# A nanobody against the helical face of urease subunit gamma

This site on *Haemophilus influenzae* urease subunit gamma poses a problem of mixed chemistry. Its helices and loops place methionine, leucine and aromatic rings among charged and polar groups, so a binder must cover greasy surface without stranding hydrogen-bonding partners. Every structure and effect described here was predicted, and nothing was measured.

Target sequence: MHLTSREQEKLMLFLAGELAAKRKARGVKLNYPETIAYIASHLQEAARDGMSVAEVMQYGSTLLTVDDVMEGVAEMVHEVQIEATFPDGTKLVTVHNPIR

Starting nanobody: QVQLQESGGGLVQPGGSLRLSCAASGFTFKHYNMSWVRQAPGEGREWVSYINFDGDTTYYADSVKGRFTIARDNVKNTLYLLMDSLKSDDTAVYYCARFLGPSPEYFKLEDVDVWGQGTQVTVSS

This is the structural model for those sequences.
């Protein structure tokens, strides 16, 4: 089976997000790459589940608190962006300052 | 339309137990953080418990900690509150609430965008 580079990137994002979710569930504070992967993968699944752009953006701000991430990570994560397909087309969805 | 429907309230003796249910419809339940909020007669609304969207994080008000358990079933789109060791002070209308915050620290009623109709819990000797 041959995957395109884009397909490989999407699969790696999903796996990275799942690893981050398992670490969070056992009490590990997420580092920067884990935090990005966690948020981005959840946004992608929310879009796939039929949430609107506005709902996905709001959802992205409800995922993590400052206590869920390593010190300094919340300030380093200025935005998380995904590309997702909605009924009216493929769009970029950006969540600004998602960690409160 | 977006709806939250509570059930399971009733009259119970002190020390008794109840399970509240909240059926959610009209939205993607598994992507929303949820809370239980109660209102005793003549009082303001008091936050009771919180559970995050995937169920791995829960918080409780000090007044119910150790006695109440919040849970969710994202397949059945249902929120639960298991209440044990009930006291007369627990008498209230209990509301299911869709909560827009990532945690209940400094809970604000403004962070609830959908309320249920409420279910009455009465604890009397």
């Amino acid at each position: 089976m041959h995957l395109t580079s884009r397909e490989q990137e999407k699969l790696m994002l999903f796996l990275a997000g799942e690893l981050a979710a398992k670490r969070k569930a056992r009490g590990v504070k997420l580092n920067y790459p884990e935090t990005i992967a966690y948020i981005a993968s959840h946004l992608q699944e929310a879009a796939r589940d039929g949430m609107s752009v506005a709902e996905v953006m709001q959802y992205g701000s409800t995922l993590l608190t400052v206590d869920d991430v390593m010190e300094g990570v919340a300030e380093m994560v200025h935005e998380v962006q995904i590309e997702a397909t909605f009924p009216d087309g493929t769009k970029l969805v950006t969540v600004h300052n998602p960690i409160r | 339309q977006v709806q939250l429907q509570e059930s399971g309230g009733g009259l119970v003796q002190p020390g008794g137990s109840l399970r509240l249910s909240c059926a959610a419809s009209g939205f993607t339940f598994k992507h929303y953080n949820m809370s239980w909020v109660r209102q005793a007669p003549g009082e303001g609304r008091e936050w009771v418990s919180y559970i995050n969207f995937d169920g791995d994080t829960t918080y409780y008000a000090d007044s119910v900690k150790g006695r109440f358990t919040i849970a969710r079933d994202n397949v059945k789109n249902t929120l639960y509150l298991l209440m044990d060791s009930l006291k007369s002070d627990d008498t209230a209308v209990y509301y299911c609430a869709r909560f827009l915050g990532p945690s209940p620290e400094y809970f604000k009623l403004e962070d609830v965008d959908v309320w249920g109709q409420g279910t009455q819990v009465t604890v009397s000797s």

Numbering runs sequentially along each chain, not by an antibody scheme. Residues belong to the nanobody unless assigned to the target.

## CDR1 and CDR2 against the helices

Trial 1 made T28D+F53D in the starting design, where Thr28 lay against target Met51 and Phe53 against target His42, Tyr59 and Leu63. Predicted binding was greatly reduced. The nanobody could no longer be placed reliably, plausibly because two carboxylates suited these largely nonpolar surfaces poorly.

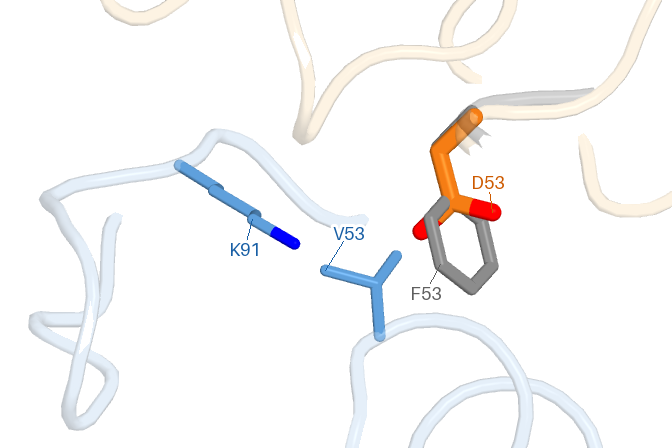
F53D with the old binder overlaid on the new pose, showing the old side chain in gray, the new in orange, and target Val53 and Lys91 in blue. Each close-up shows one of several predicted models, with close polar atoms joined by dashes; the text goes by what most predictions agree on, which may be fewer bonds.

Trial 2 changed the same two residues with T28L+F53A. Predicted binding was essentially unchanged, and the starting design remained the current lead. Leu28 reached target Asp49 and Met51, while Ala53 held no lasting contact. Asp54 gained hydrogen bonds to target Tyr38 and His42, and Asp56 met target Ala25, which may have offset the missing ring.

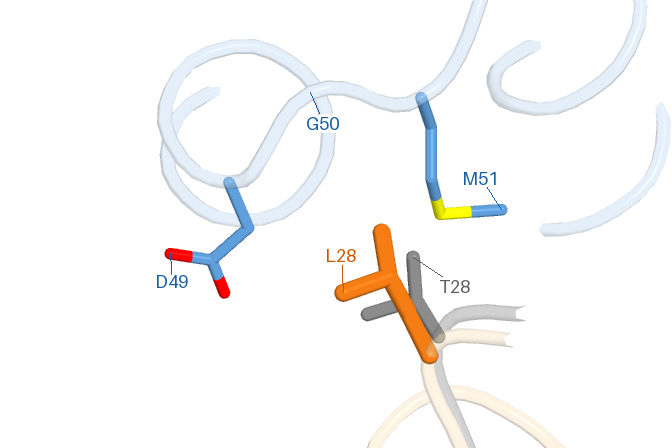
T28L beside target Asp49, Gly50 and Met51.

Trial 3, T28V+S103N, replaced the threonine on target Met51 and a CDR3 serine that grazed target Thr65. The pair was predicted to strengthen binding slightly and became the current lead. Val28 kept the methionine contact, and Asn103 settled against target Thr65. Either the greasier valine or the fuller CDR3 contact could have helped.

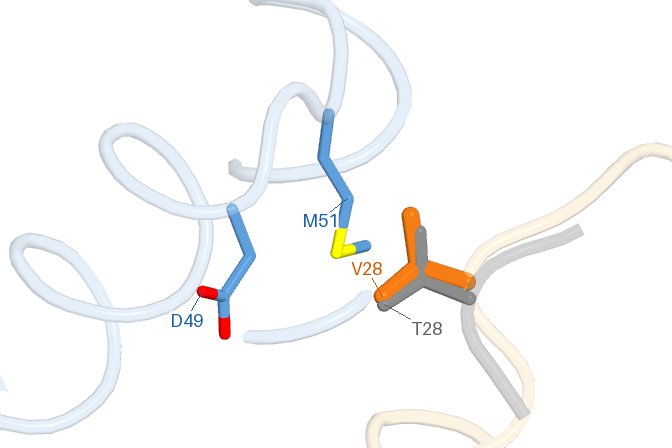
T28V beside target Asp49 and Met51.

## CDR3 and the edge of the site

Trial 4 introduced L109E at a CDR3 position with no persistent target contact. Computed binding went up slightly, and the mutation was kept. Glu109 found no partner either, so the contacts did not explain the gain.

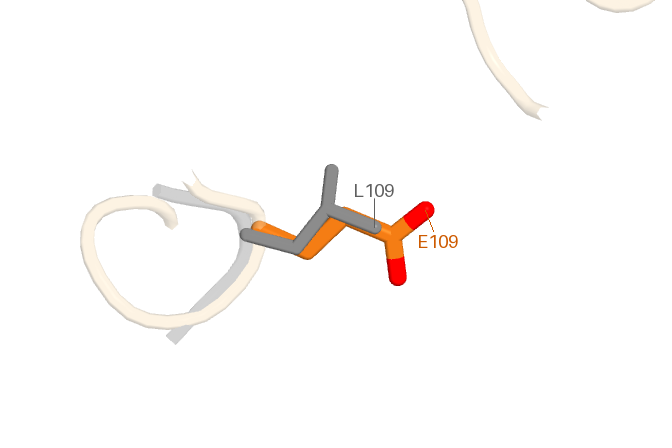
L109E, with no target residue near enough to draw.

In trial 5, N103T+E105K altered the asparagine on target Thr65 and a glutamate without a steady partner. Predicted binding hardly moved, and the pair was set aside. Thr103 preserved the contact, while Lys105 remained unengaged.

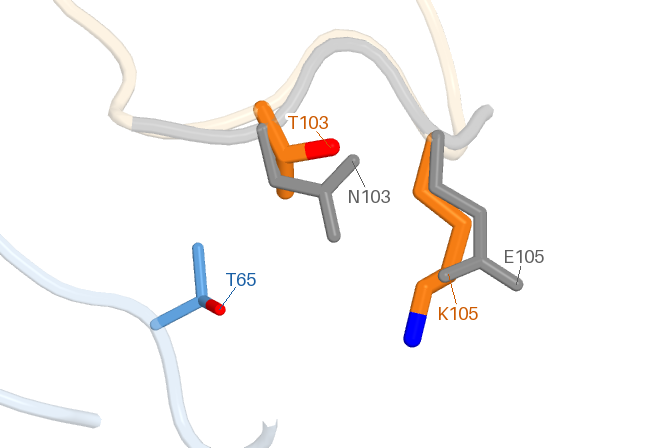
N103T+E105K near target Thr65.

Trial 6 made N103T alone, again replacing the asparagine against target Thr65. This variant was predicted to bind worse and was dropped. Thr103 held the contact, but Glu105 now sat near target Asp67. Repulsion between these acids may explain the difference from trial 5, which had lysine at 105.

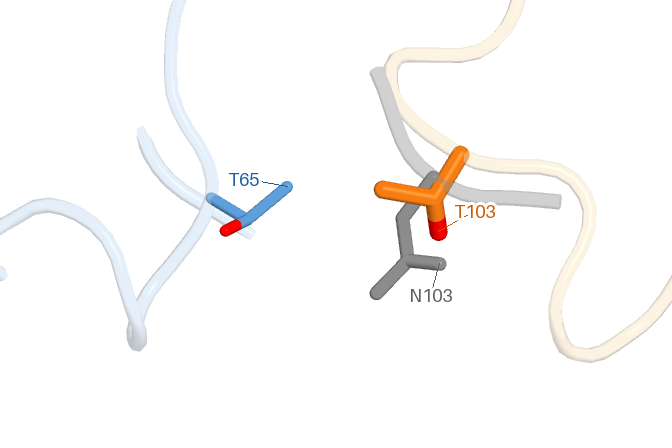
N103T beside target Thr65.

## Peripheral contacts across the loops

Trial 7 combined D54S+G101A+V112I. Asp54 in CDR2 had brushed target Tyr38; in CDR3, Gly101 had brushed target Thr62 and Val112 had no stable contact. The combination was expected to enhance affinity and became the current lead. Ala101 lightly touched target Thr62 and Arg100, while Ser54 and Ile112 had no steady partners. Alanine may have stiffened the loop, but the contacts offered little explanation and no mutation could be singled out.

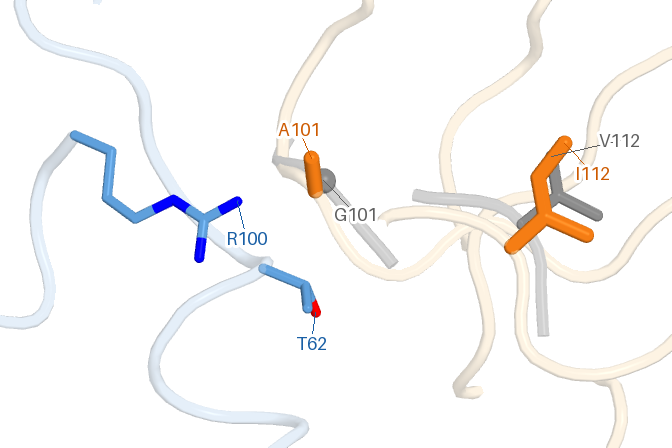
G101A+V112I with target Thr62 and Arg100.

Trial 8, Y32H+T57Q+A101E, changed Tyr32, which rested on target Met51, Thr57, which skimmed target Lys24, and the lightly engaged Ala101. Computed binding went down, and the current lead stood. Gln57 hydrogen-bonded to target Asp68, and Glu101 formed a salt bridge with target Arg100. However, His32 scarcely reached the methionine, Asn103 lost its packing on target Thr65, and Leu100 traded packing on target Gln58 for a backbone hydrogen bond. The new polar links apparently did not repay the lost packing.

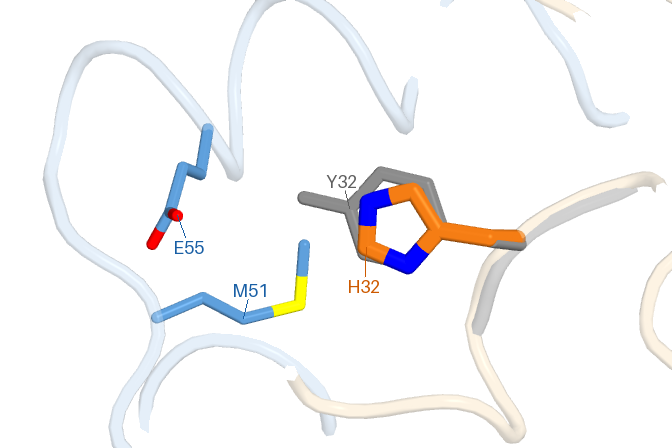
Y32H near target Met51 and Glu55.

Trial 9 applied V28L+N103T to the residues on target Met51 and Thr65, respectively. Expected affinity stayed about level, so neither was retained. Leu28 added contact with target Asp49 as His31 lost its packing there, suggesting an even exchange. Thr103 stayed on its partner, and Thr57 gained a hydrogen bond to target Lys24.

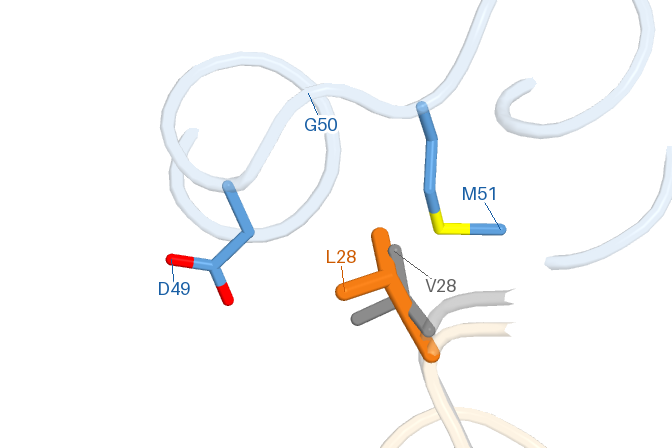
V28L beside target Asp49, Gly50 and Met51.

## Around target Asp49, Met51 and Tyr59

Trial 10 made H31Y+F53A. His31 had nestled among target Ala46, Asp49, Met51 and Tyr59, hydrogen-bonding to the aspartate and tyrosine, while Phe53 covered target His42, Tyr59 and Leu63. The variant was predicted to bind far worse and was discarded. Tyr31 kept the packing and the aspartate bond and reached the backbone of target Glu45, but lost the bond to target Tyr59. Ala53 made no lasting contact, and Asp56 lost its salt bridge to target Lys24. Unlike in trial 2, no Asp54 was available to compensate, although either mutation could have contributed.

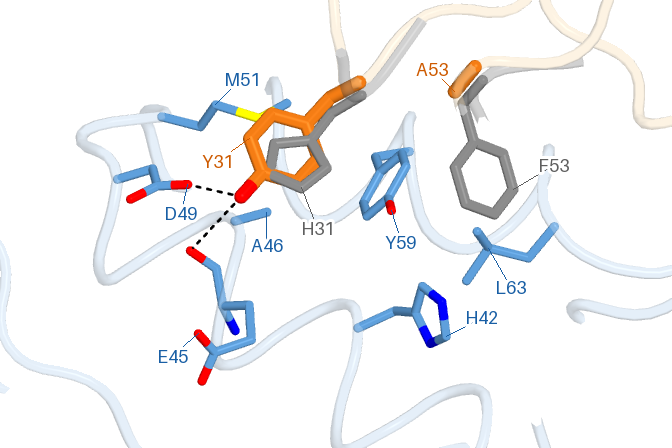
H31Y+F53A among target His42, Glu45, Ala46, Asp49, Met51, Tyr59 and Leu63.

Trial 11 isolated V28L, at the valine touching target Met51. Predicted binding was about the same, and valine stayed. Leu28 again gained packing on target Asp49 while His31 lost it, and Pro102 slipped off target Leu64. The extra bulk seemed merely to redistribute contacts.

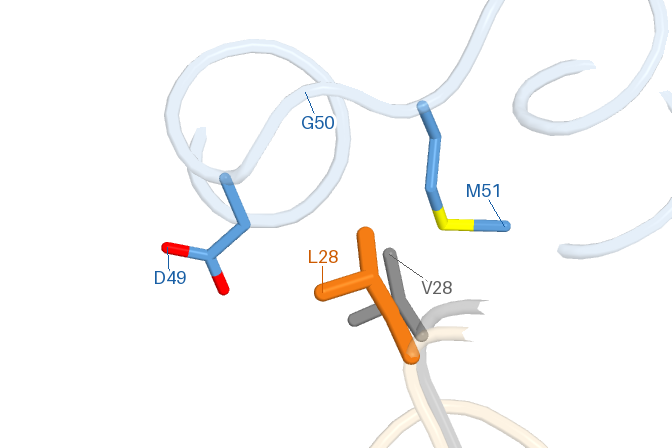
V28L with target Asp49, Gly50 and Met51.

Trial 12, V28K+H31L, replaced that valine and the hydrogen-bonding histidine. The pair was predicted to weaken binding sharply and was not kept. Lys28 still lay on target Met51, and Leu31 touched target Met51 and Tyr59, but the histidine's hydrogen bonds were gone. Tyr32 shifted from target Met51 to Gln58, and Leu100 and Pro102 lost packing. The missing bonds were a likely cause, though the lysine's share was unresolved.

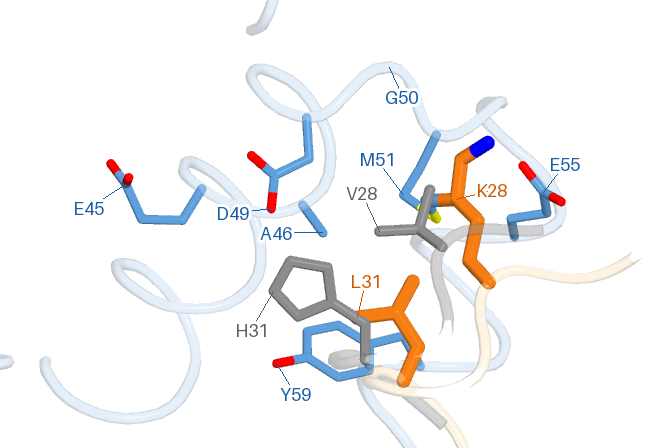
V28K+H31L with target residues including Ala46, Asp49, Met51 and Tyr59.

## The flanks at target Thr65 and Met51

Trial 13 revisited N103T+E105K, with Asn103 on target Thr65 and Glu105 unpartnered. Predicted binding was slightly improved, making this the current lead. Thr103 kept the contact, and Lys105 formed no steady one. Removing an acid near target Asp67 may have helped, but the same pair had been neutral before the trial 7 mutations, so any benefit appeared small and dependent on context.

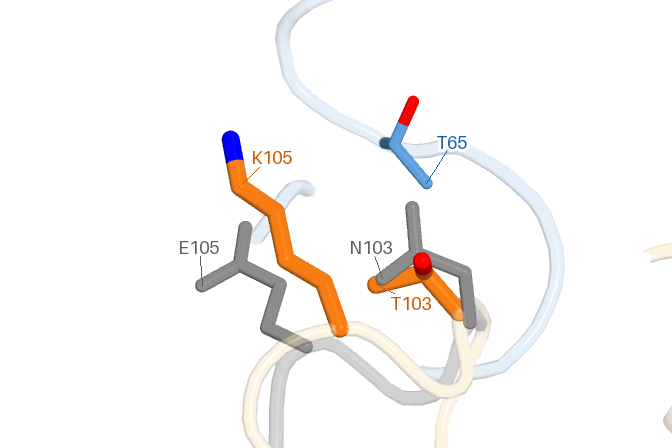
N103T+E105K with target Thr65.

Trial 14 made V28L+F53A+T103S, at residues resting on the target's Met51, its His42/Tyr59/Leu63 patch and its Thr65, respectively. The set was expected to reduce affinity and was dropped. Leu28 spread across target Asp49, Gly50 and Met51, but Ala53 disengaged, Ser103 made only glancing contacts, and Asp56 lost its salt bridge. New bridges from Lys105 to target Asp67 and Asp111 to target Arg100 seemingly could not make up for these losses.

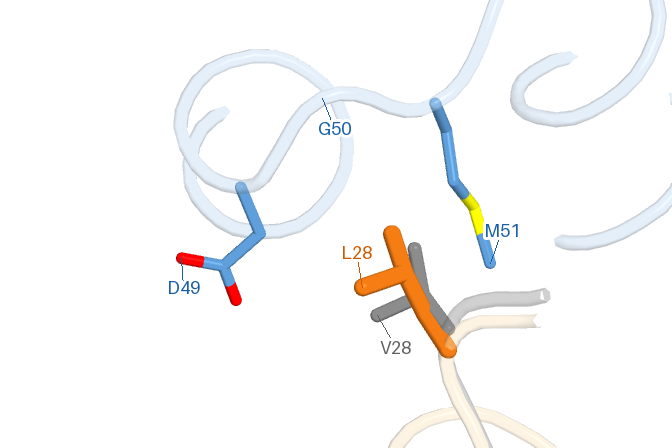
V28L near target Asp49, Gly50 and Met51.

Trial 15, V28R+A101Y+T103N, changed the residues on target Met51 and Thr65, plus the alanine grazing target Thr62 and Arg100. Computed binding went down steeply, leaving the current lead in place. Arg28 moved onto target Asp49 and Gly50, bonding to the aspartate's backbone; Tyr101 leaned on target Arg100, and Asn103 kept its partner. Neither Arg28 nor Tyr32 now covered target Met51, and His31 and Phe53 lost packing on target Asp49 and Tyr59, respectively. The larger side chains may have unsettled the central fit.

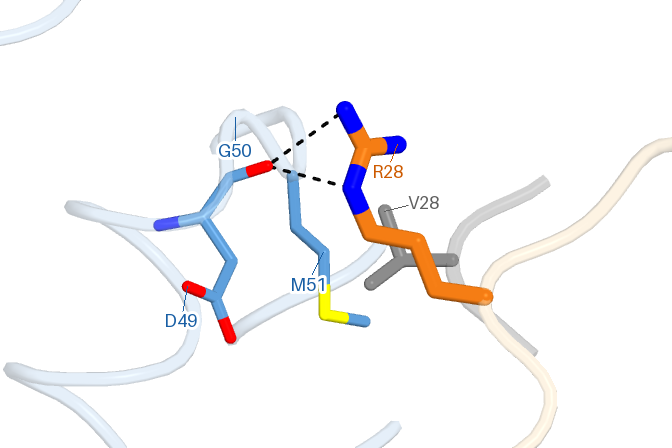
V28R beside target Asp49, Gly50 and Met51.

Trial 16 shortened the CDR3 residues lying on target Gln58 and Thr65 with L100V+T103S. Predicted binding was effectively unchanged, and the pair was not adopted. Val100 still reached the glutamine while Ser103 only brushed the threonine, suggesting some tolerance for smaller side chains here.

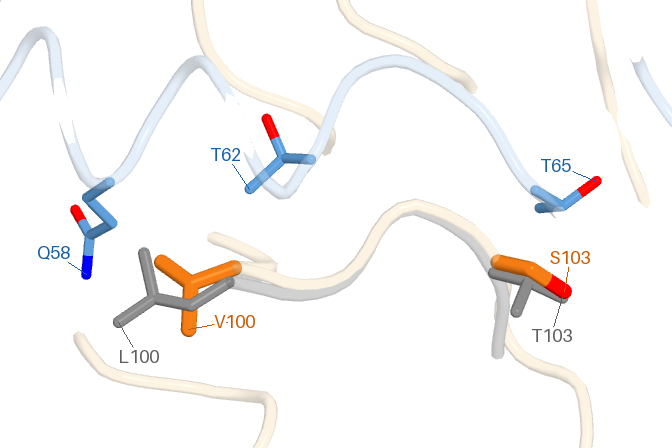
L100V+T103S with target Gln58, Thr62 and Thr65.

## The whole interface

The best design came from trial 13 and carried T28V+D54S+G101A+S103T+E105K+L109E+V112I. It was predicted to bind far better than the start, with a confidently modelled interface.

Final nanobody: QVQLQESGGGLVQPGGSLRLSCAASGFVFKHYNMSWVRQAPGEGREWVSYINFSGDTTYYADSVKGRFTIARDNVKNTLYLLMDSLKSDDTAVYYCARFLAPTPKYFKEEDIDVWGQGTQVTVSS

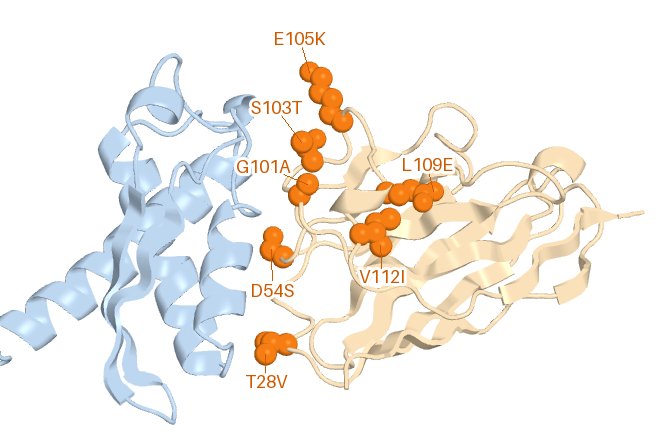
The final complex, with the target pale blue, the binder pale orange and side chains that differ from the start as orange spheres.

The predictions favored keeping the central contacts and adjusting their surroundings. His31 supplied both packing and hydrogen bonds to target Asp49 and Tyr59, while aromatic Phe53 covered target His42, Tyr59 and Leu63. Target Met51 was well served by Tyr32 and a modest aliphatic residue at 28. Around these lay salt bridges from Lys30 to target Asp49 and Asp56 to target Lys24, and a hydrogen bond from Asn33 to the backbone of target Thr62.

In CDR3, the predictions favored leucine or valine at 100, a small alanine at 101, Pro102 against the target loop, and threonine at 103 when paired with lysine at 105. They disfavored combinations that replaced His31, charged position 28 or enlarged Ala101, and most that removed Phe53. Extra salt bridges at the edge did not rescue variants that gave up central packing.